The target is the dinitrogenase iron-molybdenum cofactor biosynthesis domain-containing protein of Methanobrevibacter.

Target sequence: MSYKVAIASNDGVNVNEHFGRAEKFLIYEIHEDETYELLETRKANASCVGDGNNGNQRNKVIKLIFDVQVVLVANVGPGAIDDLINNDIKPYATSFTIENALNELIKIDNG

Starting antibody Fv, numbered sequentially along VH and along VL: VH: QVQLVQSGAEVKKPGASVKVSCKAFGYTFTEYEMHWVRQAPGQGLEWVGWINPNNGNTNYAQKFQGRVTMTRDTSISTAYMELSRLRSDDTAVYYCARPLIVMSAFPIWGQGTMVTVSS VL: DIQMTQSPSSVSASVGDRVTIACRASESVSFYLNWYQQRPGKAPQLLIYAASRLESGVPSRFSGSGSGTDFTLTINSLQPEDFATYYCQQDLKFPLTFGGGTKLEIK

Structure prediction before any mutation:
């Protein structure tokens, strides 16, 4: 079964944005044959861009990516982790390339 | 084959410094964090800190702030940990360890470097 | 800092037994919990990551469970090579912290 991954990235190459401060999320689909593709980019509006500590801000970001199963970010705080997991979204943190992170994630979720 | 090979055992006096090396083989050195973990004889594991080999950024456990410096040389795929103002309770095996990309679980460890601090 | 408490500190068991080892975090670490095996004189070896994911090459008799603050490592049908010390480790936030270890002795 395929699933979706949201990635906090400002350059399309690296996972490089904090969960609460990301200006956009790249939405990838992971296929059953362990391939992936970029589906779309979702922009966070200006009111989502803040210090990321506000619970209302976290809820707005979570609604933006409500349909994904995984989110990749450069950083995420414990409160945001709890909120994401309560919404059935697994957070992972890395500062490396999207390609390498997705390839490893596929091994983790298929393993 | 992915492998981390560390420098040999060191014997130091209190107040000295030690620099341990960790050379990476079988993967692209700059694509993974490098962490350092120590284990005093007969004791558990203690995280020292990490370095991002791509940009040189570091994060140290507060206990080691001001005494530890982590560096790397990307031209020879080697990470370094230097610990200064050594005390007898710094006697430990020091490991380098490479985590997963998306988590700090460590599938790859160096063989360890014993550092003995004694007068 | 997140303190990790393991119990028991040591256990003796026979080949074929089922052994469980507990790990408790001082605050929630969600699923950011890893398990290691360390044989005497050797570096630790990753067994389980993300609370329940089996590392490649690890025998299926090892399993991990739990979330939040309470975690369990289970070894089904204990083998002689399982004589070792086991550590849990959280990777939610720095500093990364390990449990104090559980020494498993084979009767």
């Amino acid at each position: 079964m395929s699933y979706k991954v949201a990635i906090a990235s400002n350059d399309g190459v690296n996972v490089n944005e904090h969960f609460g401060r990301a200006e956009k999320f790249l939405i990838y689909e992971i296929h059953e044959d362990e391939t992936y593709e970029l589906l779309e980019t979702r922009k966070a509006n200006a009111s989502c861009v803040g210090d990321g500590n506000n619970g209302n801000q976290r809820n707005k970001v979570i609604k933006l990516i409500f349909d994904v199963q995984v989110v990749l970010v450069a950083n995420v705080g414990p409160g945001a982790i709890d909120d994401l997991i309560n919404n059935d979204i697994k957070p992972y943190a890395t500062s490396f390339t999207i390609e390498n992170a997705l390839n490893e994630l596929i091994k983790i979720d298929n393993g | 084959q992915v492998q981390l090979v560390q420098s040999g055992a060191e014997v130091k006096k209190p107040g000295a410094s030690v620099k341990v090396s960790c050379k990476a083989f079988g993967y692209t050195f700059t694509e993974y964090e490098m962490h350092w973990v120590r284990q005093a004889p007969g004791q558990g594991l203690e995280w020292v800190g990490w370095i991002n080999p791509n940009n040189g950024n570091t994060n140290y456990a507060q206990k080691f702030q001001g005494r530890v410096t982590m560096t790397r040389d990307t031209s020879i795929s080697t990470a370094y940990m230097e610990l200064s103002r050594l005390r007898s309770d710094d006697t430990a095996v020091y490991y380098c360890a490479r985590p997963l990309i998306v988590m700090s679980a460590f599938p790859i460890w160096g063989q360890g470097t014993m550092v003995t601090v004694s007068s | 800092d997140i303190q990790m408490t393991q119990s028991p500190s040591s256990v003796s068991a026979s080949v074929g037994d089922r052994v469980t080892i507990a790990c408790r975090a001082s605050e929630s670490v969600s699923f950011y919990l890893n398990w290691y095996q360390q044989r005497p004189g050797k570096a630790p070896q990753l067994l389980i990551y993300a609370a329940s994911r089996l590392e490649s090459g690890v025998p299926s008799r090892f399993s991990g469970s739990g979330s939040g603050t309470d975690f369990t490592l289970t070894i089904n049908s204990l083998q002689p090579e399982d004589f070792a010390t086991y550590y849990c480790q959280q990777d939610l936030k720095f500093p990364l912290t390990f449990g104090g270890g559980t020494k498993l002795e084979i009767k």

All structures and binding outcomes described here are computational predictions rather than experimental measurements.

The first mutant, VH L100I/VL F31L, is predicted to leave the binder holding the target far less tightly. In the starting design, VH Leu100 in CDR-H3 lies against target Glu104, and VL Phe31 in CDR-L1 covers target Ile85, Lys90 and Pro91. The mutant yields no reliable model of the complex, so its contacts cannot explain the loss, and neither substitution can be blamed alone. The starting design remains the parent sequence.

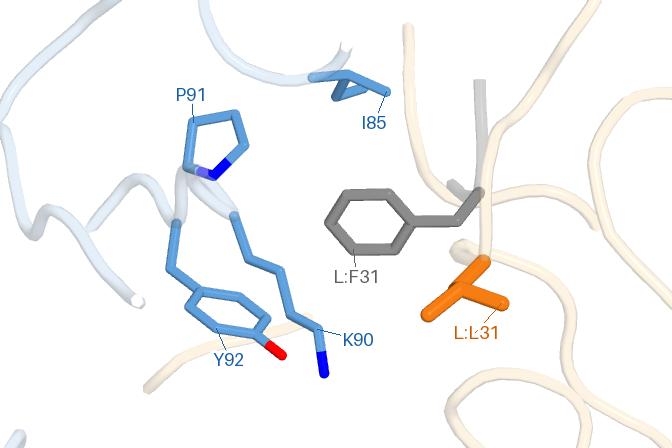
VL F31L, with the old side chain in gray, the new one in orange and target Ile85, Lys90, Pro91 and Tyr92 in blue. These views use one predicted model apiece and draw its polar contacts as dashes; only those that persist from model to model count as bonds in the text.

Mutant VL S30Y, assessed against the target, shows a large gain in predicted affinity. VL Ser30 in CDR-L1 only grazes Ile81 and Ile85 on a target helix, whereas tyrosine packs against both and against target Asp82, to which it also forms a hydrogen bond. The ring plausibly covers hydrophobic surface that serine is too short to bury. This mutant becomes the parent sequence.

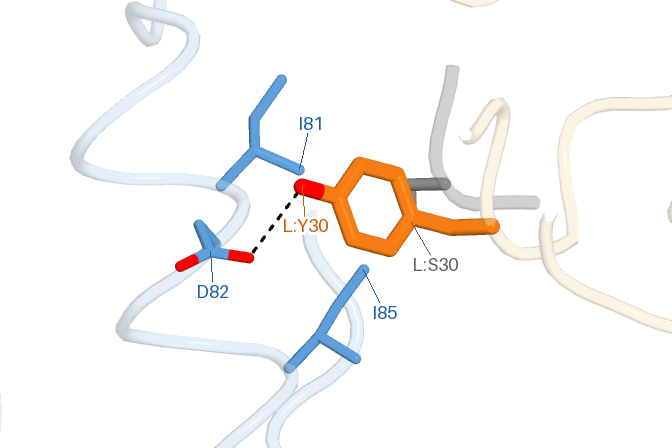
VL S30Y beside target Ile81, Asp82 and Ile85.

VH V102I/VL R53K amounts to a predicted improvement. In CDR-H3, VH Ile102 retains valine's contacts with target Tyr92 and Ala101 and its backbone hydrogen bond to Glu104, while also reaching Thr94, Leu105 and Ile108. In CDR-L2, VL Arg53 sits near the like charge of target Lys90, whereas the lysine lightly brushes target Ile108 and Gly111. Fuller packing, reduced repulsion or both may be responsible, and both substitutions are carried forward.

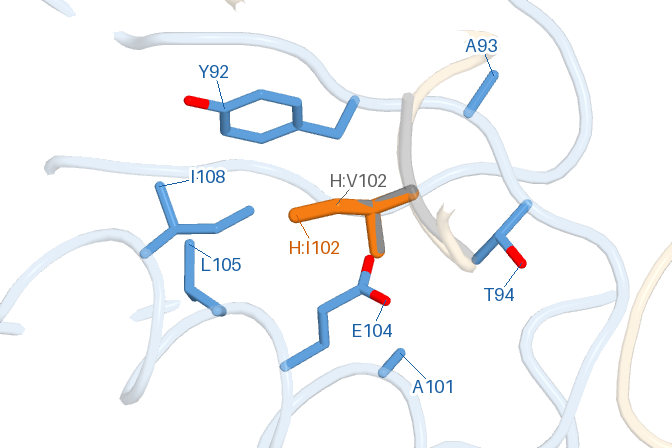
VH V102I among target Tyr92, Thr94, Ala101, Glu104, Leu105 and Ile108.

VH I102E is expected to lower affinity for the target sharply. The isoleucine occupies a largely hydrophobic site between a target strand and helix, and with glutamate the binder cannot be placed with confidence. A likely reason is the cost of burying a carboxylate there, close to the negative charge of target Glu104. The parent sequence keeps isoleucine.

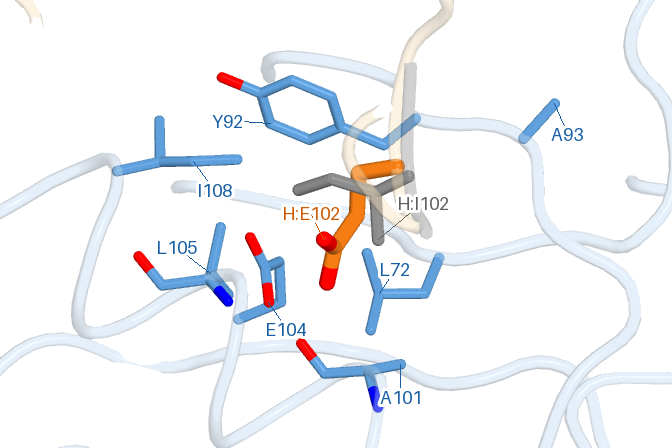
VH I102E with target Leu72, Tyr92, Ala101, Glu104, Leu105 and Ile108.

In the modelled complex, VH S104R is an affinity-enhancing change. Serine at this CDR-H3 position makes no consistent contact with the target, and arginine only skims target Ala93. Elsewhere, VL Lys53 now packs against target Ile108. These small differences do not clearly explain the gain, which may be indirect. VH Arg104 joins the parent sequence.

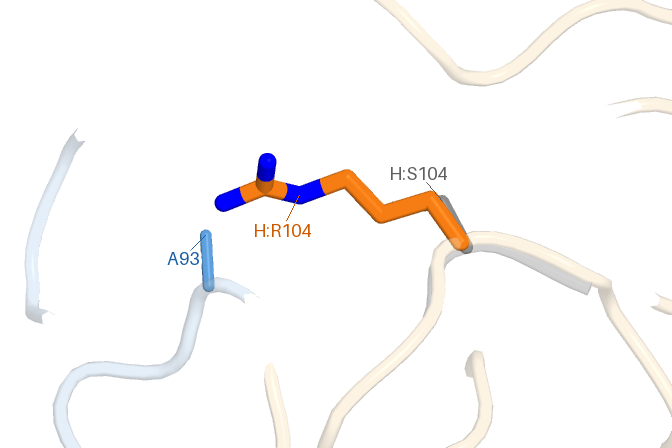
VH S104R near target Ala93.

The VH L100M/VL Y30R mutant appears, in the prediction, to bind less strongly than the parent sequence. VH Met100 keeps leucine's contact with target Glu104 and adds Ile108. VL Arg30 replaces tyrosine's hydrogen bond to target Asp82 with a salt bridge, bonds to the backbone of Pro78, and lies along Pro78, Ile81 and Ile85. These contacts look favorable and do not account for the decline, a reminder that added contacts need not make a better design. Neither substitution is kept.

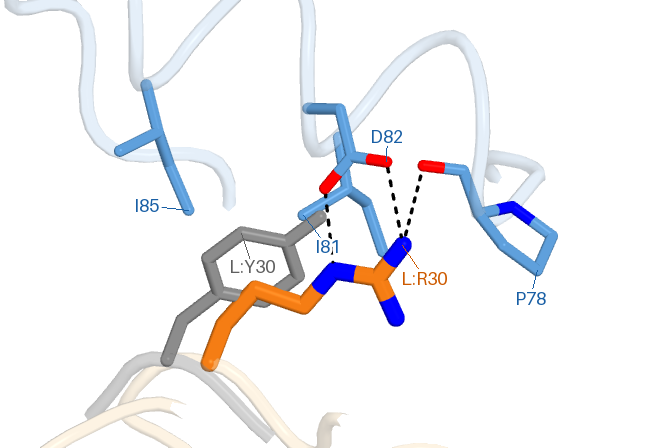
VL Y30R alongside target Pro78, Ile81, Asp82 and Ile85.

VH R104Y/VL Y30K is predicted to leave the binder attached far less tightly. It removes the VL tyrosine that engages target Ile81, Asp82 and Ile85, together with the VH arginine near target Ala93. No dependable arrangement of the complex emerges, so the new contacts are unknown. Both replaced residues arrived as improvements, and losing either could contribute. The parent sequence stands.

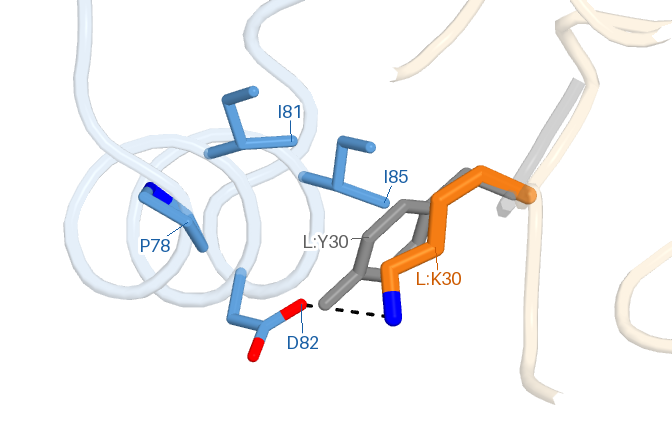
VL Y30K with target Pro78, Ile81, Asp82 and Ile85.

Mutant VH M103L/VL S52N, set against the target, gives a gain in computed affinity. VH Leu103 in CDR-H3 rests on target Tyr92 as methionine does, and VL position 52 in CDR-L2 has no stable target contact as either serine or asparagine. The less flexible leucine might pay a smaller entropic cost on binding, but the contacts reveal neither the cause nor which substitution matters. Both enter the parent sequence.

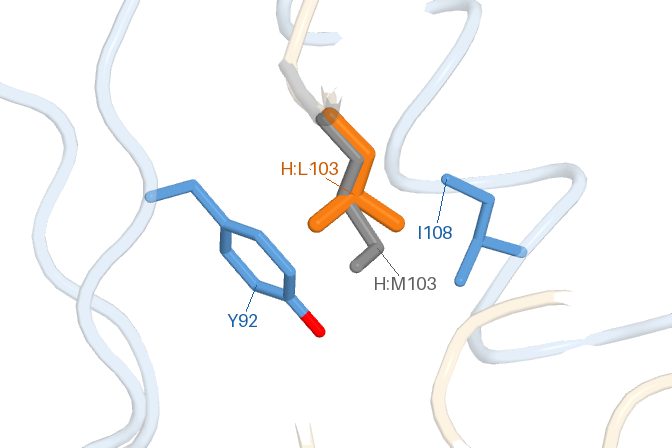
VH M103L beside target Tyr92 and Ile108.

The predicted result for VH E33V is a setback. Both glutamate and valine at this CDR-H1 position contact Phe96 in a target loop. In the mutant, however, VH Asn52 loses its hydrogen bond to target Ser95 and its contact with Phe96, and VL Lys53 loses its hydrogen bond to the backbone of target Ile108. Glutamate may help to seat the binder in a way that the short, branched valine cannot, and it is retained.

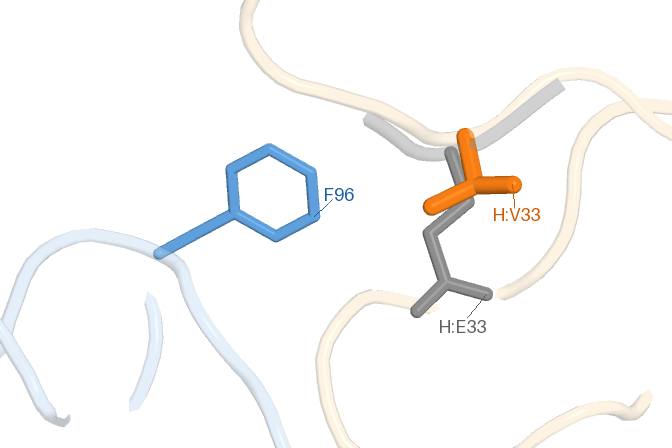
VH E33V next to target Phe96.

VH I102T/VL F31I is expected to reduce affinity for the target. VH Thr102 adds a hydrogen bond to target Glu104 but gives up isoleucine's packing with Thr94, Leu105 and Ile108. VL Phe31 lies against target Ile85, Lys90 and Tyr92 in the parent sequence, whereas isoleucine scarcely reaches Tyr92. The neighboring VL Tyr30 also loses its contact with target Ile81 and its bond to Asp82. The new polar interaction seems not to repay the lost packing, and the pair is discarded.

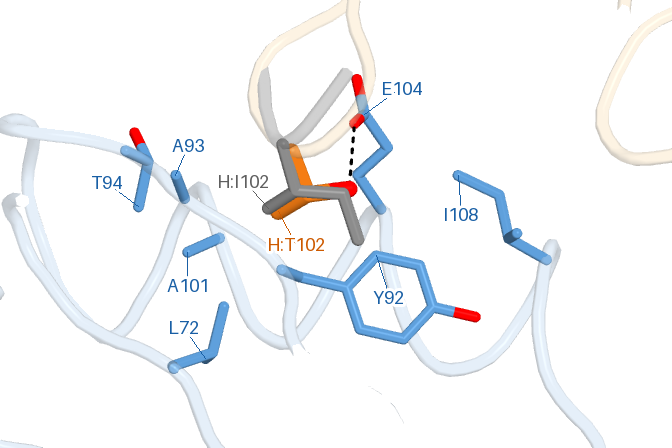
VH I102T among target Tyr92, Thr94, Ala101, Glu104 and Ile108.

For the binder in complex with the target, VL Y30S/F31I is computed to be roughly affinity-neutral. VL Ser30 keeps only target Ile85 among tyrosine's partners, and VL Ile31 has no persistent contact. This is surprising given the large earlier benefit of tyrosine. New packing of VH Ile102 on target Glu104, VH Leu103 on target Ile108 and VL Tyr32 on target Tyr92 may compensate, but other contacts are lost, so the explanation is incomplete. The parent sequence is unchanged.

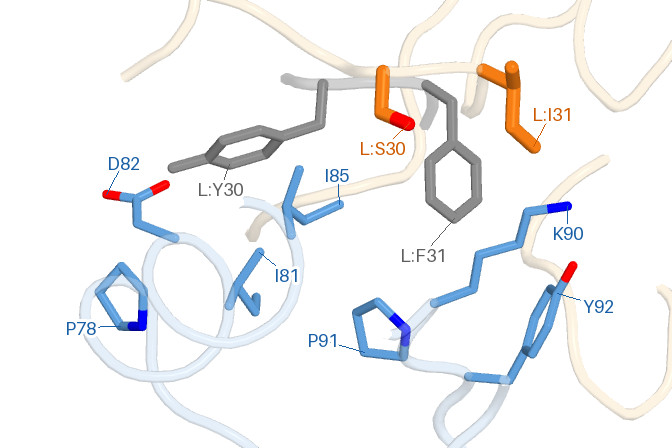
VL Y30S/F31I with target Ile81, Asp82, Ile85, Lys90 and Tyr92.

As modelled, the VH E31D/I101A mutant seems to bind less strongly than the parent sequence. In CDR-H1, VH Asp31 makes a backbone hydrogen bond to target Asn100, where glutamate only brushes Phe96 and Asn100. In CDR-H3, VH Ala101 preserves the backbone bonds to target Thr94 and Glu104 but loses isoleucine's packing with Phe96, Asn100 and Ala101. The backbone bond from VH Ile102 to target Glu104 also disappears. The shortened side chain at VH position 101 is a plausible cause, though it is not isolated, and neither substitution is adopted.

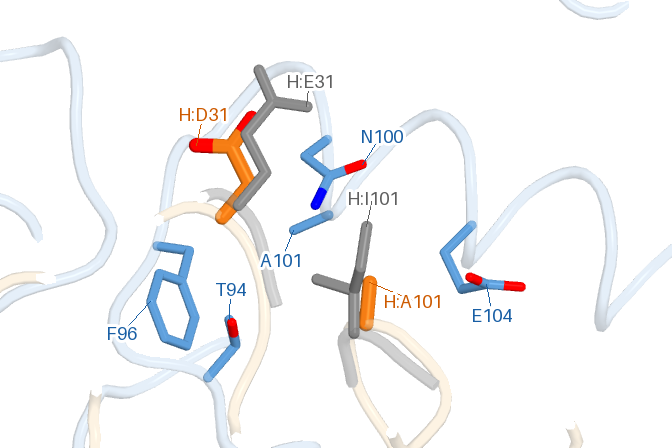
VH E31D/I101A with target Thr94, Phe96, Asn100, Ala101 and Glu104.

VH L100P/I101D is predicted to leave the binder with a much weaker hold on the target. VH Pro100 retains little of leucine's contact with target Glu104. VH Asp101 forms hydrogen bonds to target Thr94, Asn100 and the backbone of Ala101, but the bonds made by the binder's backbone at VH positions 101 and 102 are lost. Proline may distort the loop, and aspartate probably pays to shed water near the acidic target Glu104. The parent sequence is retained.

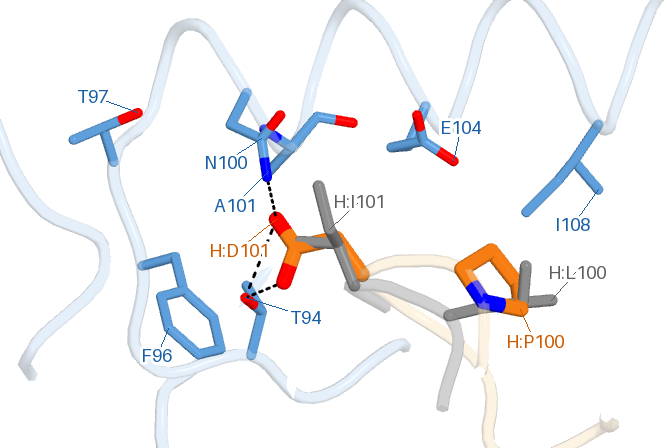
VH L100P/I101D among target Thr94, Phe96, Asn100, Ala101 and Glu104.

Mutant VH L100F, assessed against the target, shows essentially no change in predicted affinity. Phenylalanine keeps leucine's contact with target Glu104 and extends to target Ile108, which VH Leu103 now also meets. The site appears to have room for a ring without rewarding the extra bulk, so leucine stays.

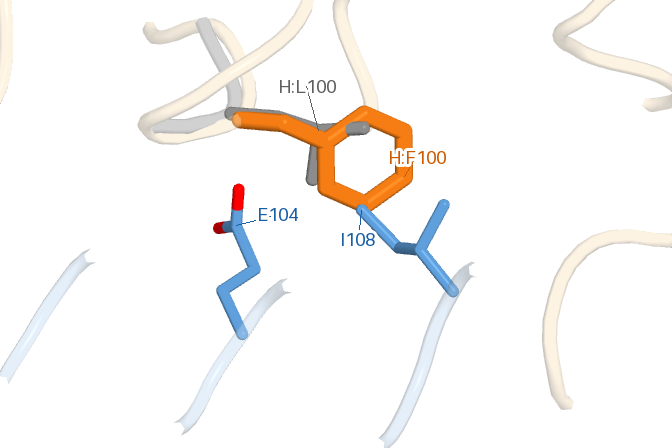
VH L100F beside target Glu104 and Ile108.

VH N52I is, by prediction, a neutral change. VH Asn52 in CDR-H2 forms a hydrogen bond to target Ser95 and lies against Phe96, whereas isoleucine makes only glancing contact with Ser95. These interactions therefore seem to contribute little, which suggests that their loss alone does not explain the VH E33V setback. Asparagine remains in the parent sequence.

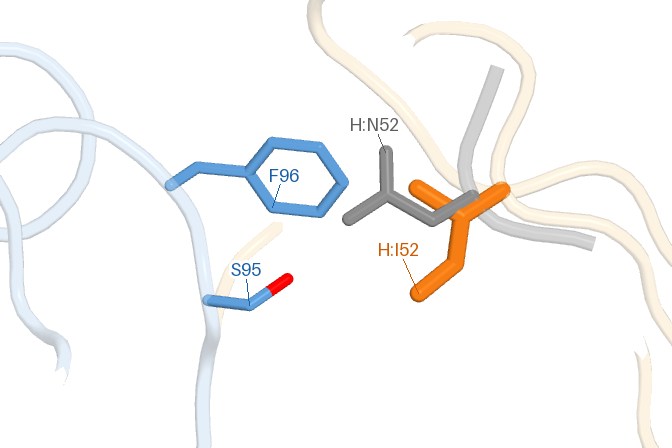
VH N52I near target Ser95 and Phe96.

VH I101S/L103F is expected to lower affinity for the target severely. In the parent sequence, VH Ile101 packs among target Phe96, Asn100, Ala101 and Glu104, while VH Leu103 meets target Tyr92. The mutant gives no trustworthy bound structure. Serine may leave the first site underfilled, or phenylalanine may crowd the second, but the effects cannot be separated. Neither is carried forward.

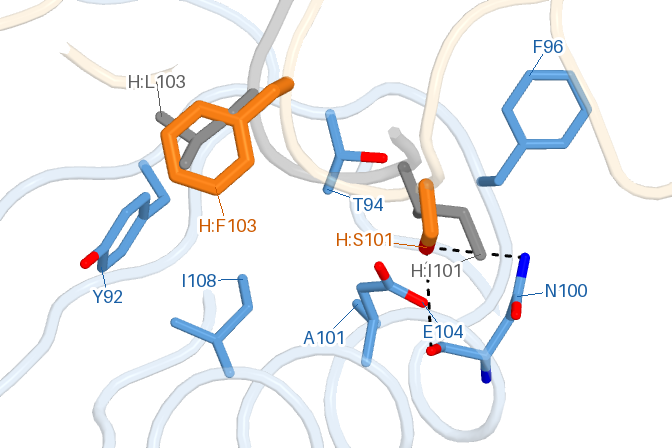
VH I101S/L103F with target Tyr92, Phe96, Asn100, Ala101 and Glu104.

The best design overall carries VH V102I/M103L/S104R and VL S30Y/S52N/R53K, and it is predicted to bind far better than the starting design.

Its sequence is: VH: QVQLVQSGAEVKKPGASVKVSCKAFGYTFTEYEMHWVRQAPGQGLEWVGWINPNNGNTNYAQKFQGRVTMTRDTSISTAYMELSRLRSDDTAVYYCARPLIILRAFPIWGQGTMVTVSS VL: DIQMTQSPSSVSASVGDRVTIACRASESVYFYLNWYQQRPGKAPQLLIYAANKLESGVPSRFSGSGSGTDFTLTINSLQPEDFATYYCQQDLKFPLTFGGGTKLEIK

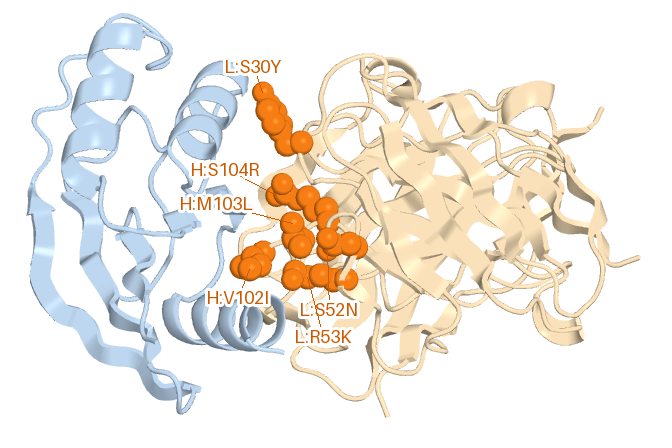
The whole final complex, with the target in pale blue, the binder in pale orange and the side chains that differ from the start as orange spheres.

The predictions favor a hydrophobic CDR-H3 laid between the target strand bearing Tyr92 and Thr94 and the target helix bearing Ala101, Glu104, Leu105 and Ile108. Isoleucines at VH positions 101 and 102 carry this interface, combining side-chain packing with backbone hydrogen bonds. Around them, the predictions accept leucine or phenylalanine at VH position 100 and prefer arginine to serine at VH position 104 and glutamate to valine at VH position 33. VH Leu103 and VL Lys53 are supported only as members of paired substitutions, and VH position 52 tolerates the loss of its hydrogen bond.

Against target Ile81, Asp82 and Ile85, the predictions favor tyrosine at VL position 30 with phenylalanine beside it, although serine and isoleucine together fare about as well in a later parent sequence. Mutants with arginine or lysine at VL position 30 fare worse, each alongside another substitution. The changes most consistently disfavored are small, polar or acidic residues at VH positions 101 and 102: every mutant containing one loses predicted affinity, even when it gains new hydrogen bonds.